# Exploring a minibinder for the Mlr3937 protein

The target is the Mlr3937 protein from Phyllobacteriaceae.

Target sequence: MSILDDSRWSGLKGGYKVVYDPRPALQTLTVHYTSKSAWDELWNELHHQGDVGDASYAAVVELVRISKDHAPAYWGAYGLAATIEEARQLDDRNPPVPDWIEPHYRAAWRTLLHLALRDLATKIDDETANCALAVVALRRGSLSLARMAMCAEDERAEMLRSYFGT

Starting binder sequence: MEELEREYDRLSYDYRMLRRFYNHHKDDPDFDDDDGFFSARRYFEMKERVEYLKNKIEEKRRQ

In silico complex, binder last:
Amino acid sequence: MSILDDSRWSGLKGGYKVVYDPRPALQTLTVHYTSKSAWDELWNELHHQGDVGDASYAAVVELVRISKDHAPAYWGAYGLAATIEEARQLDDRNPPVPDWIEPHYRAAWRTLLHLALRDLATKIDDETANCALAVVALRRGSLSLARMAMCAEDERAEMLRSYFGT
Amino acid sequence: MEELEREYDRLSYDYRMLRRFYNHHKDDPDFDDDDGFFSARRYFEMKERVEYLKNKIEEKRRQ
């Protein structure tokens, strides 16, 4: 079920470690899923150079719910969710998922995996595919694979050349 | 060196997403918007910074 009715949203912090309420931007996405201004706001406020907060986790729950109605889901939805989860796992200065959000966050990631697998089975652009693969990799417990999926092809080729000396 | 590598890692999250946005939209006649996170201006600014950091890291590794 949606967590949108919980009054605790108003106190959650974003990527800048200050209170940020993502609900207005998320409401915009329910009407205009590809709204550039809403996605710009969410990216700017929910993640900052590896920093995330409780608002970021709550927003992932809602982003996944909204994205269920779209085939394929927007590449930015996969990308933002993957970036938030990567930051959560990599940097211990980021908070754990609060108890009241945590079961919803876990359920959202199960749904997000389903959406990623659905979309990967269809003809989708590289941006969507790479971000969806990062979601799959994170769900499989491989942070390194997720980070590789988010790289551009030439970056991956360079890393392989560097490792193998060719 | 640790500081350079840390900054590079932090900026790489944003750079890769900006690069994808730019490459996907660069031929769109409505593109080149300077607003918000996803903009051509922010992409080129980030590209310059990331390339500078990469070159400095490689330079220091040779010393």

All structures and binding changes here are computed rather than measured, and reflect how a structure prediction model rates each variant's interface.

## Design 1: F21K

Q: Is F21K, in the binder's first helix, predicted to strengthen binding?

A: No, predicted binding gets weaker. The binder's F21 rests against target K36 and W75, and with lysine there the model cannot place the binder reliably. A flexible, charged side chain is probably a poor substitute for a ring beside tryptophan. The starting binder remains the baseline.

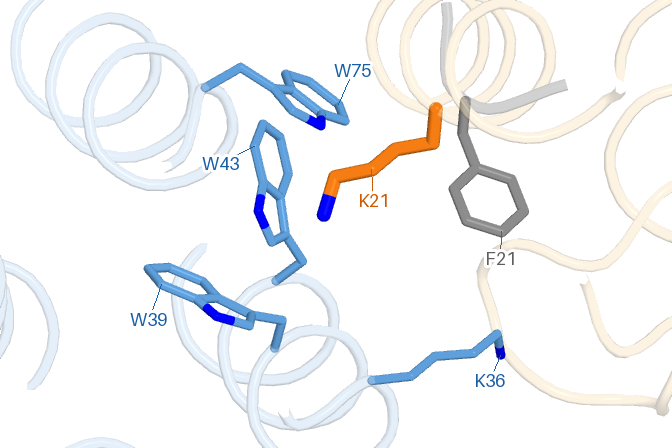
F21K, with the old side chain in gray, the new one in orange, and target K36, W39, W43 and W75 in blue. Throughout, dashed lines are the polar contacts of just the one model drawn; a bond that most other predictions lack is treated as absent in the text.

## Design 2: D35W

Q: Is D35W, in a binder loop, likely to make the binder stickier?

A: No, its predicted stickiness is about the same. D35 has no steady contact with the target, and tryptophan only grazes target D40, while binder F37 picks up target N44. The large ring seems to find little surface to cover, and the baseline keeps D35.

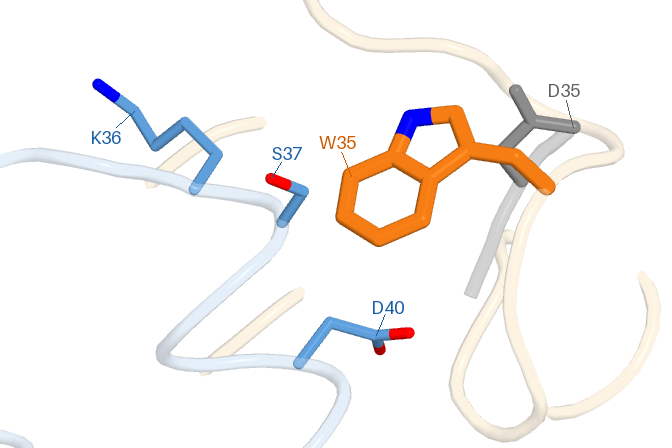
D35W near target K36, S37 and D40.

## Design 3: Y13N

Q: Weaker or stronger in the model: the binder with Y13N?

A: Neither; predicted binding is similar. From the first helix, Y13 lies against target H47, G50, T83 and E86. Asparagine trades that packing for a hydrogen bond to T83, which may make up for the lost ring. The change is not carried forward.

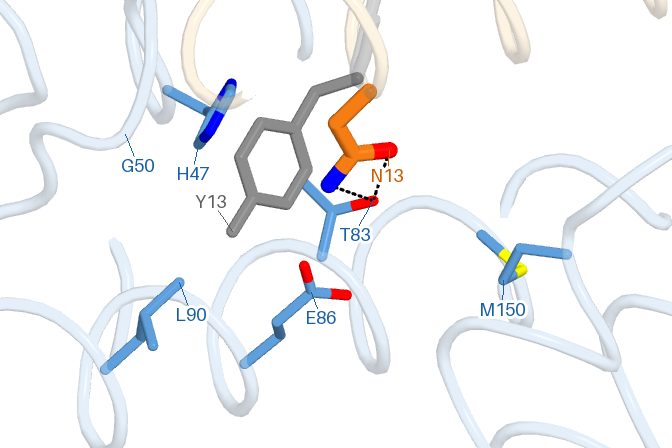
Y13N with target H47, G50, T83 and E86.

## Design 4: R20F

Q: Is the R20F variant predicted to hold the target more tightly?

A: Seemingly yes, its modelled grip tightens. R20, in the first helix, touches target E127 and M150, hydrogen bonds to the backbone of A149, M150 and C151, and sits near the positive R156. Phenylalanine gives up those bonds and nestles among target W75, E127, N130, C131 and M150. Filling this partly nonpolar pocket and removing a charge repulsion probably both help.

Elsewhere, binder R16 and H24 gain hydrogen bonds to target T83 and E127 respectively, and binder F37 meets target D40. R20F joins the baseline.

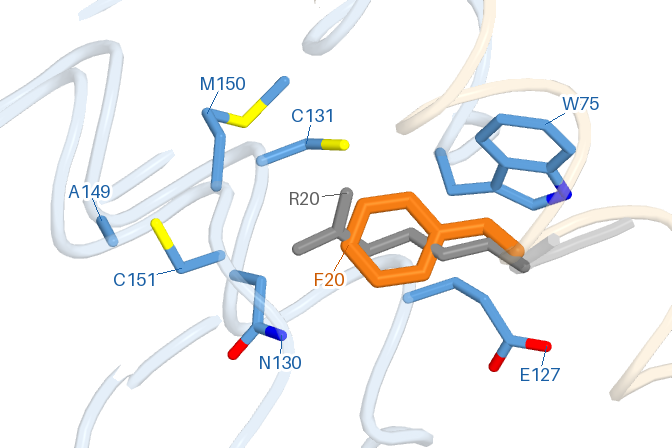
R20F among target W75, E127, N130, C131 and M150.

## Design 5: F21L

Q: Might the F21L variant be expected to bind more poorly?

A: Yes, far poorer binding is expected. With leucine replacing the ring that meets target K36 and W75, the model finds no trustworthy arrangement of the complex. Since lysine also loses here, the position seems to need an aromatic shape as well as nonpolar character. F21 stays.

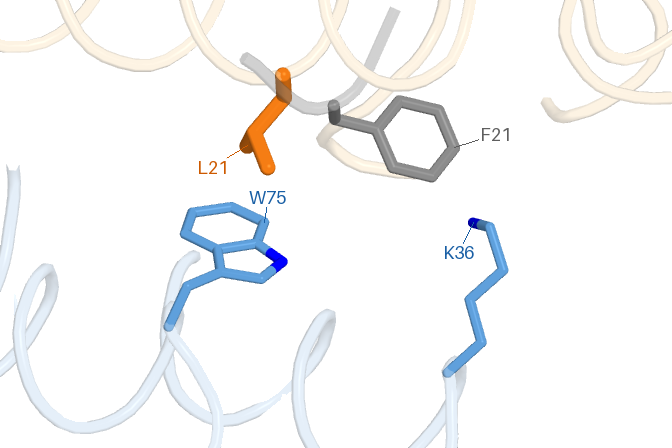
F21L beside target K36 and W75.

## Design 6: F20S

Q: Does F20S leave the predicted affinity intact?

A: No, predicted affinity drops. Serine still touches target W75 and E127 but no longer reaches N130, C131 or M150, and binder H24 loses its hydrogen bond to target E127. A small polar group probably leaves much of the pocket empty. The baseline keeps F20.

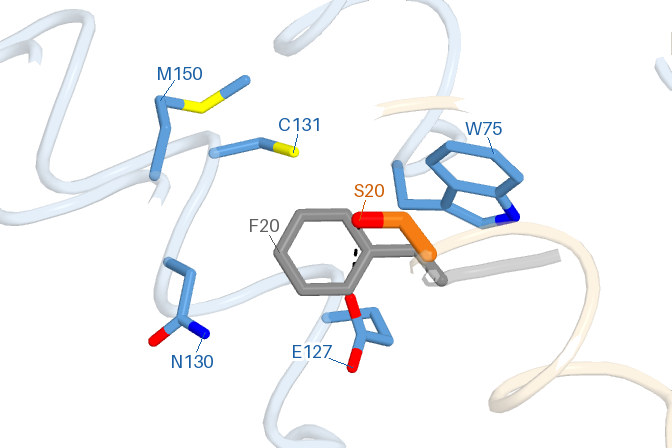
F20S with target W75, E127, N130, C131 and M150.

## Design 7: F38W

Q: Does F38W, in the binder's loop, strengthen modelled binding?

A: No, modelled binding gets much weaker. F38 sits against target D40, W43 and W75, with backbone hydrogen bonds to K36 and D40. Tryptophan hydrogen bonds to target D40 and still meets W43, but loses K36 and W75.

Binder D34 also loses its salt bridge to target K36, and binder H24 its hydrogen bond to target E127. The larger ring may not seat properly, disturbing other contacts. F38 is retained.

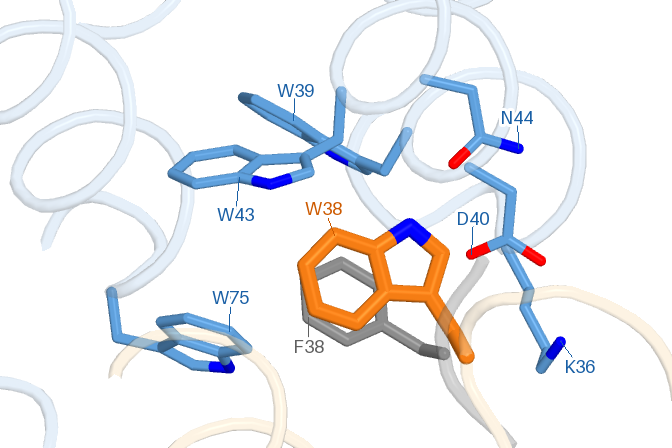
F38W near target K36, D40, W43 and W75.

## Design 8: F20M

Q: Is F20M likely to make the binder stickier toward the target?

A: No, the prediction is essentially unchanged. Methionine keeps the ring's contacts with target W75, E127, C131 and M150, missing only N130, and binder H24 now touches target D125. This pocket appears to value nonpolar bulk without requiring a ring. The baseline still carries F20.

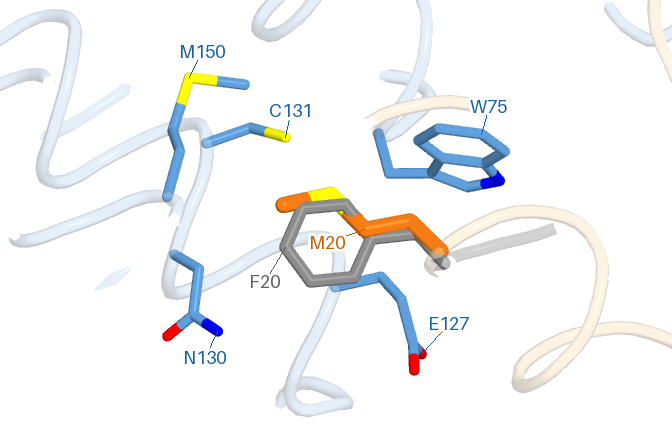
F20M among target W75, E127, N130, C131 and M150.

## Design 9: F20D

Q: Weaker or stronger, as predicted: the binder with F20D?

A: Much weaker in the prediction. The binder's placement becomes uncertain, so the new contacts cannot be read. Aspartate would bring a negative charge next to target E127 and into the nonpolar company of W75 and M150, both probably costly. The change is dropped.

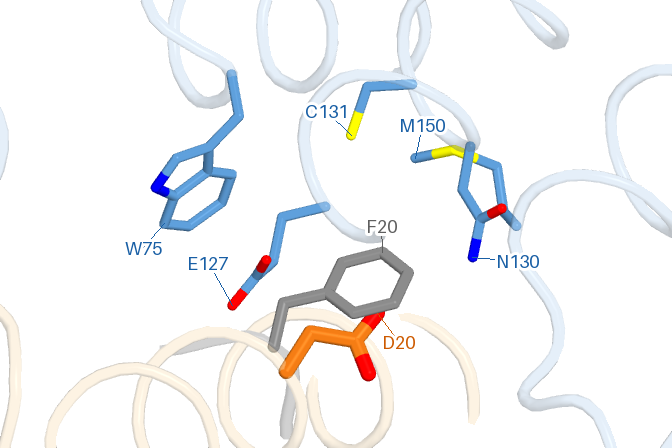
F20D laid onto the baseline's pose, with target W75, E127, N130, C131 and M150.

## Design 10: R10T

Q: Does the R10T variant hold on more tightly in the model?

A: Seemingly not; its predicted grip stays similar. R10, in the first helix, forms salt bridges with target D51 and D91 and a hydrogen bond to the backbone of Q49, but lies near the positive R93. Threonine keeps only packing against target Q49, which binder L11 stops touching. Lost attraction and relieved repulsion may roughly cancel. R10 stays.

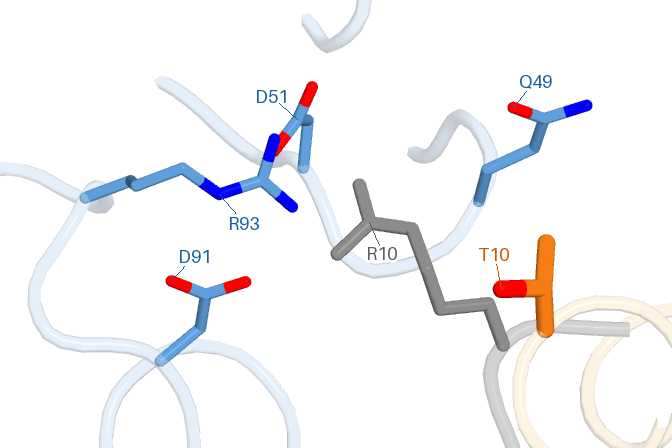
R10T near target Q49, D51, D91 and R93.

## Design 11: D14N

Q: Might D14N, in the first helix, be expected to make binding poorer?

A: Yes, much poorer binding is expected. D14 only brushes target H47, and asparagine makes similarly faint contact with W43, H47 and Q49, which does not explain so large a drop. The effect may be indirect, since binder R16 and H24 lose their hydrogen bonds to target T83 and E127. The baseline keeps D14.

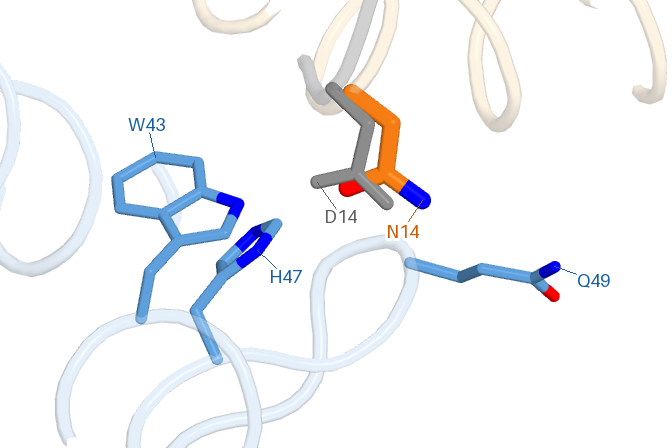
D14N beside target W43, H47 and Q49.

## Design 12: M17I

Q: Does M17I leave the binder's computed affinity intact?

A: Computed affinity actually increases. M17, in the first helix, touches target W43, W75, G79 and M150, whereas isoleucine touches only W43. Binder Y13 and D14 now rest against target Q49, and D14 hydrogen bonds to its backbone. In exchange, Y13 leaves target T83 and E86, and binder R16 loses its bond to T83.

The shorter, branched side chain may let the helix settle differently, though the contacts alone do not account for the gain. M17I joins R20F in the baseline.

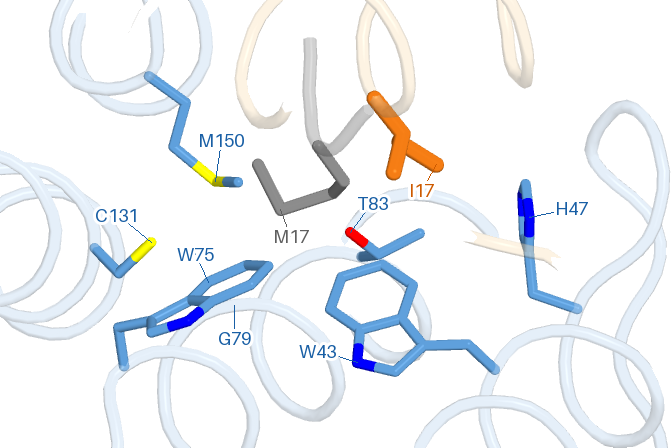
M17I with target W43, W75, G79 and M150.

## Design 13: D14N with I17

Q: With I17 in place, is D14N predicted to strengthen binding?

A: No, predicted binding again gets far weaker. In this baseline D14 hydrogen bonds to the backbone of target Q49, and with asparagine no dependable pose emerges. The two side chains are nearly the same size, so losses on both baselines suggest that the charged carboxylate itself matters. D14 stays.

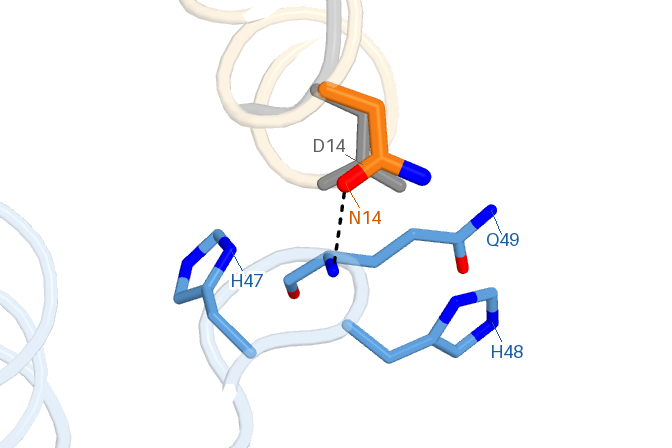
D14N near target H47, H48 and Q49.

## Design 14: H24V

Q: Is H24V, late in the first helix, likely to make the binder stickier?

A: No, it is predicted to be far less sticky. H24 lies against target D126 and E127, while valine meets W75 and E127. Farther along the interface, binder D14 loses its hold on target Q49. Valine cannot hydrogen bond through its side chain and may suit this acidic patch poorly. H24 is kept.

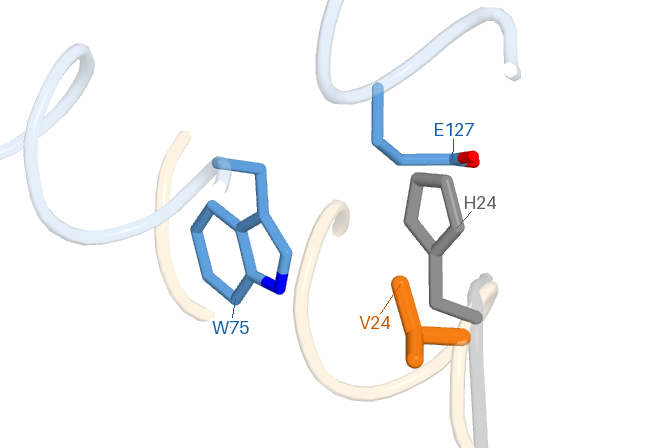
H24V, with the old binder laid onto the new pose, beside target W75 and E127.

## Design 15: R16D

Q: Weaker or stronger in the model: the binder with R16D?

A: Far weaker, the model predicts. R16, in the first helix, forms a salt bridge with target E86 while lying near the positive R147. Aspartate pairs with R147 instead. The new bridge appears not to replace the old one, perhaps because it brings a negative charge close to target E86. The baseline keeps R16.

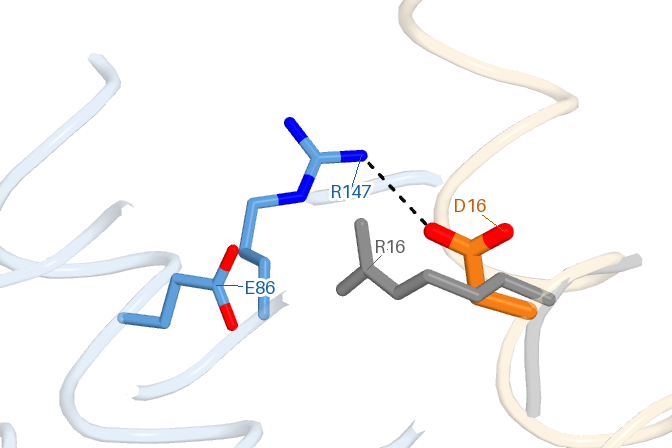
R16D with target E86 and R147.

## Design 16: R10W

Q: Is the R10W variant expected to hold the target more tightly?

A: Seemingly not; its modelled grip loosens greatly. R10 touches target Q49 and pairs with D51, whereas tryptophan only skims Q49 and D91. The binder shifts, and although its D9 gains a salt bridge to target R147, its D14 and R16 lose their bonds to target Q49 and E86. Threonine is tolerated here on an earlier baseline, so bulk is a likelier cause than lost charge. R10 remains.

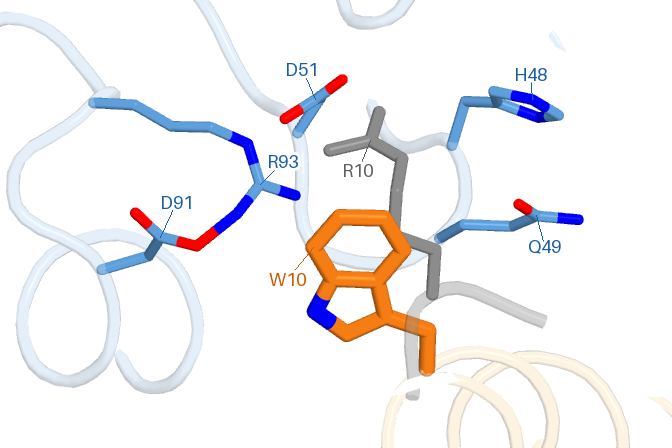
R10W near target Q49, D51, D91 and R93.

## Design 17: F37P

Q: Might the F37P variant be expected to bind more poorly?

A: No; it is predicted to bind better. In the binder's loop, F37 covers target D40, W43 and N44, and proline keeps D40 and N44. The pose shifts: binder Y13 gains a hydrogen bond to target E86, and binder D14 trades its bond to the backbone of target Q49 for one to the side chain. Binder R10 loses its salt bridge to target D51.

Proline restricts the backbone and may hold the loop in a shape that lets the helix sit better. F37P is carried forward.

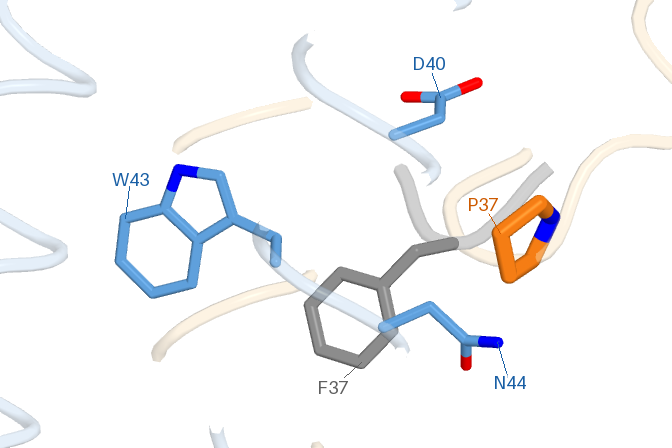
F37P beside target D40, W43 and N44.

## The resulting binder

The best design overall combines R20F, M17I and F37P. It is predicted to bind far better than the start, with a confidently modelled interface.

Final sequence: MEELEREYDRLSYDYRILRFFYNHHKDDPDFDDDDGPFSARRYFEMKERVEYLKNKIEEKRRQ

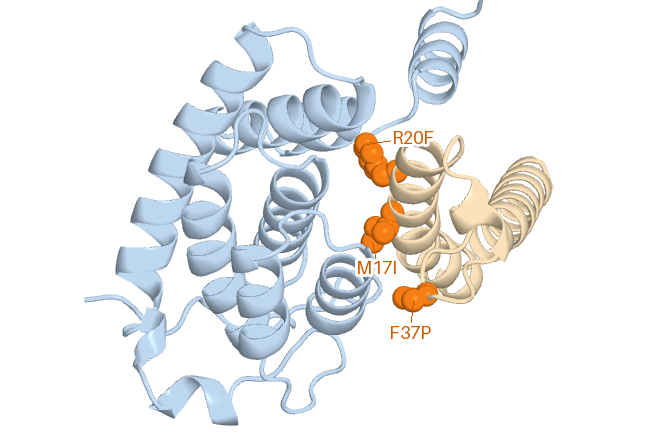
The whole final complex, with the target in pale blue, the binder in pale orange, and the changed side chains I17, F20 and P37 as orange spheres.

## What this target wants from a binder

The predictions favor a nonpolar core against target W43, W75 and M150. Binder position 20 does best with a large nonpolar side chain, phenylalanine or methionine, and worse with a small polar or charged one. Positions 21 and 38 look more selective, with phenylalanine strongly preferred even over leucine at 21 and tryptophan at 38. Isoleucine at 17 and proline at 37 are favored although each touches less of the target than the residue it replaces.

Around that core, the predictions favor binder D14 beside target Q49, binder R16 paired with target E86, and histidine over valine at binder position 24. Avoid swapping D14 for its amide or reversing the charge at 16. The binder has more freedom at 13, which accepts asparagine, and at 35, which accepts tryptophan. Position 10 tolerates a small threonine, but a bulky tryptophan there is best avoided.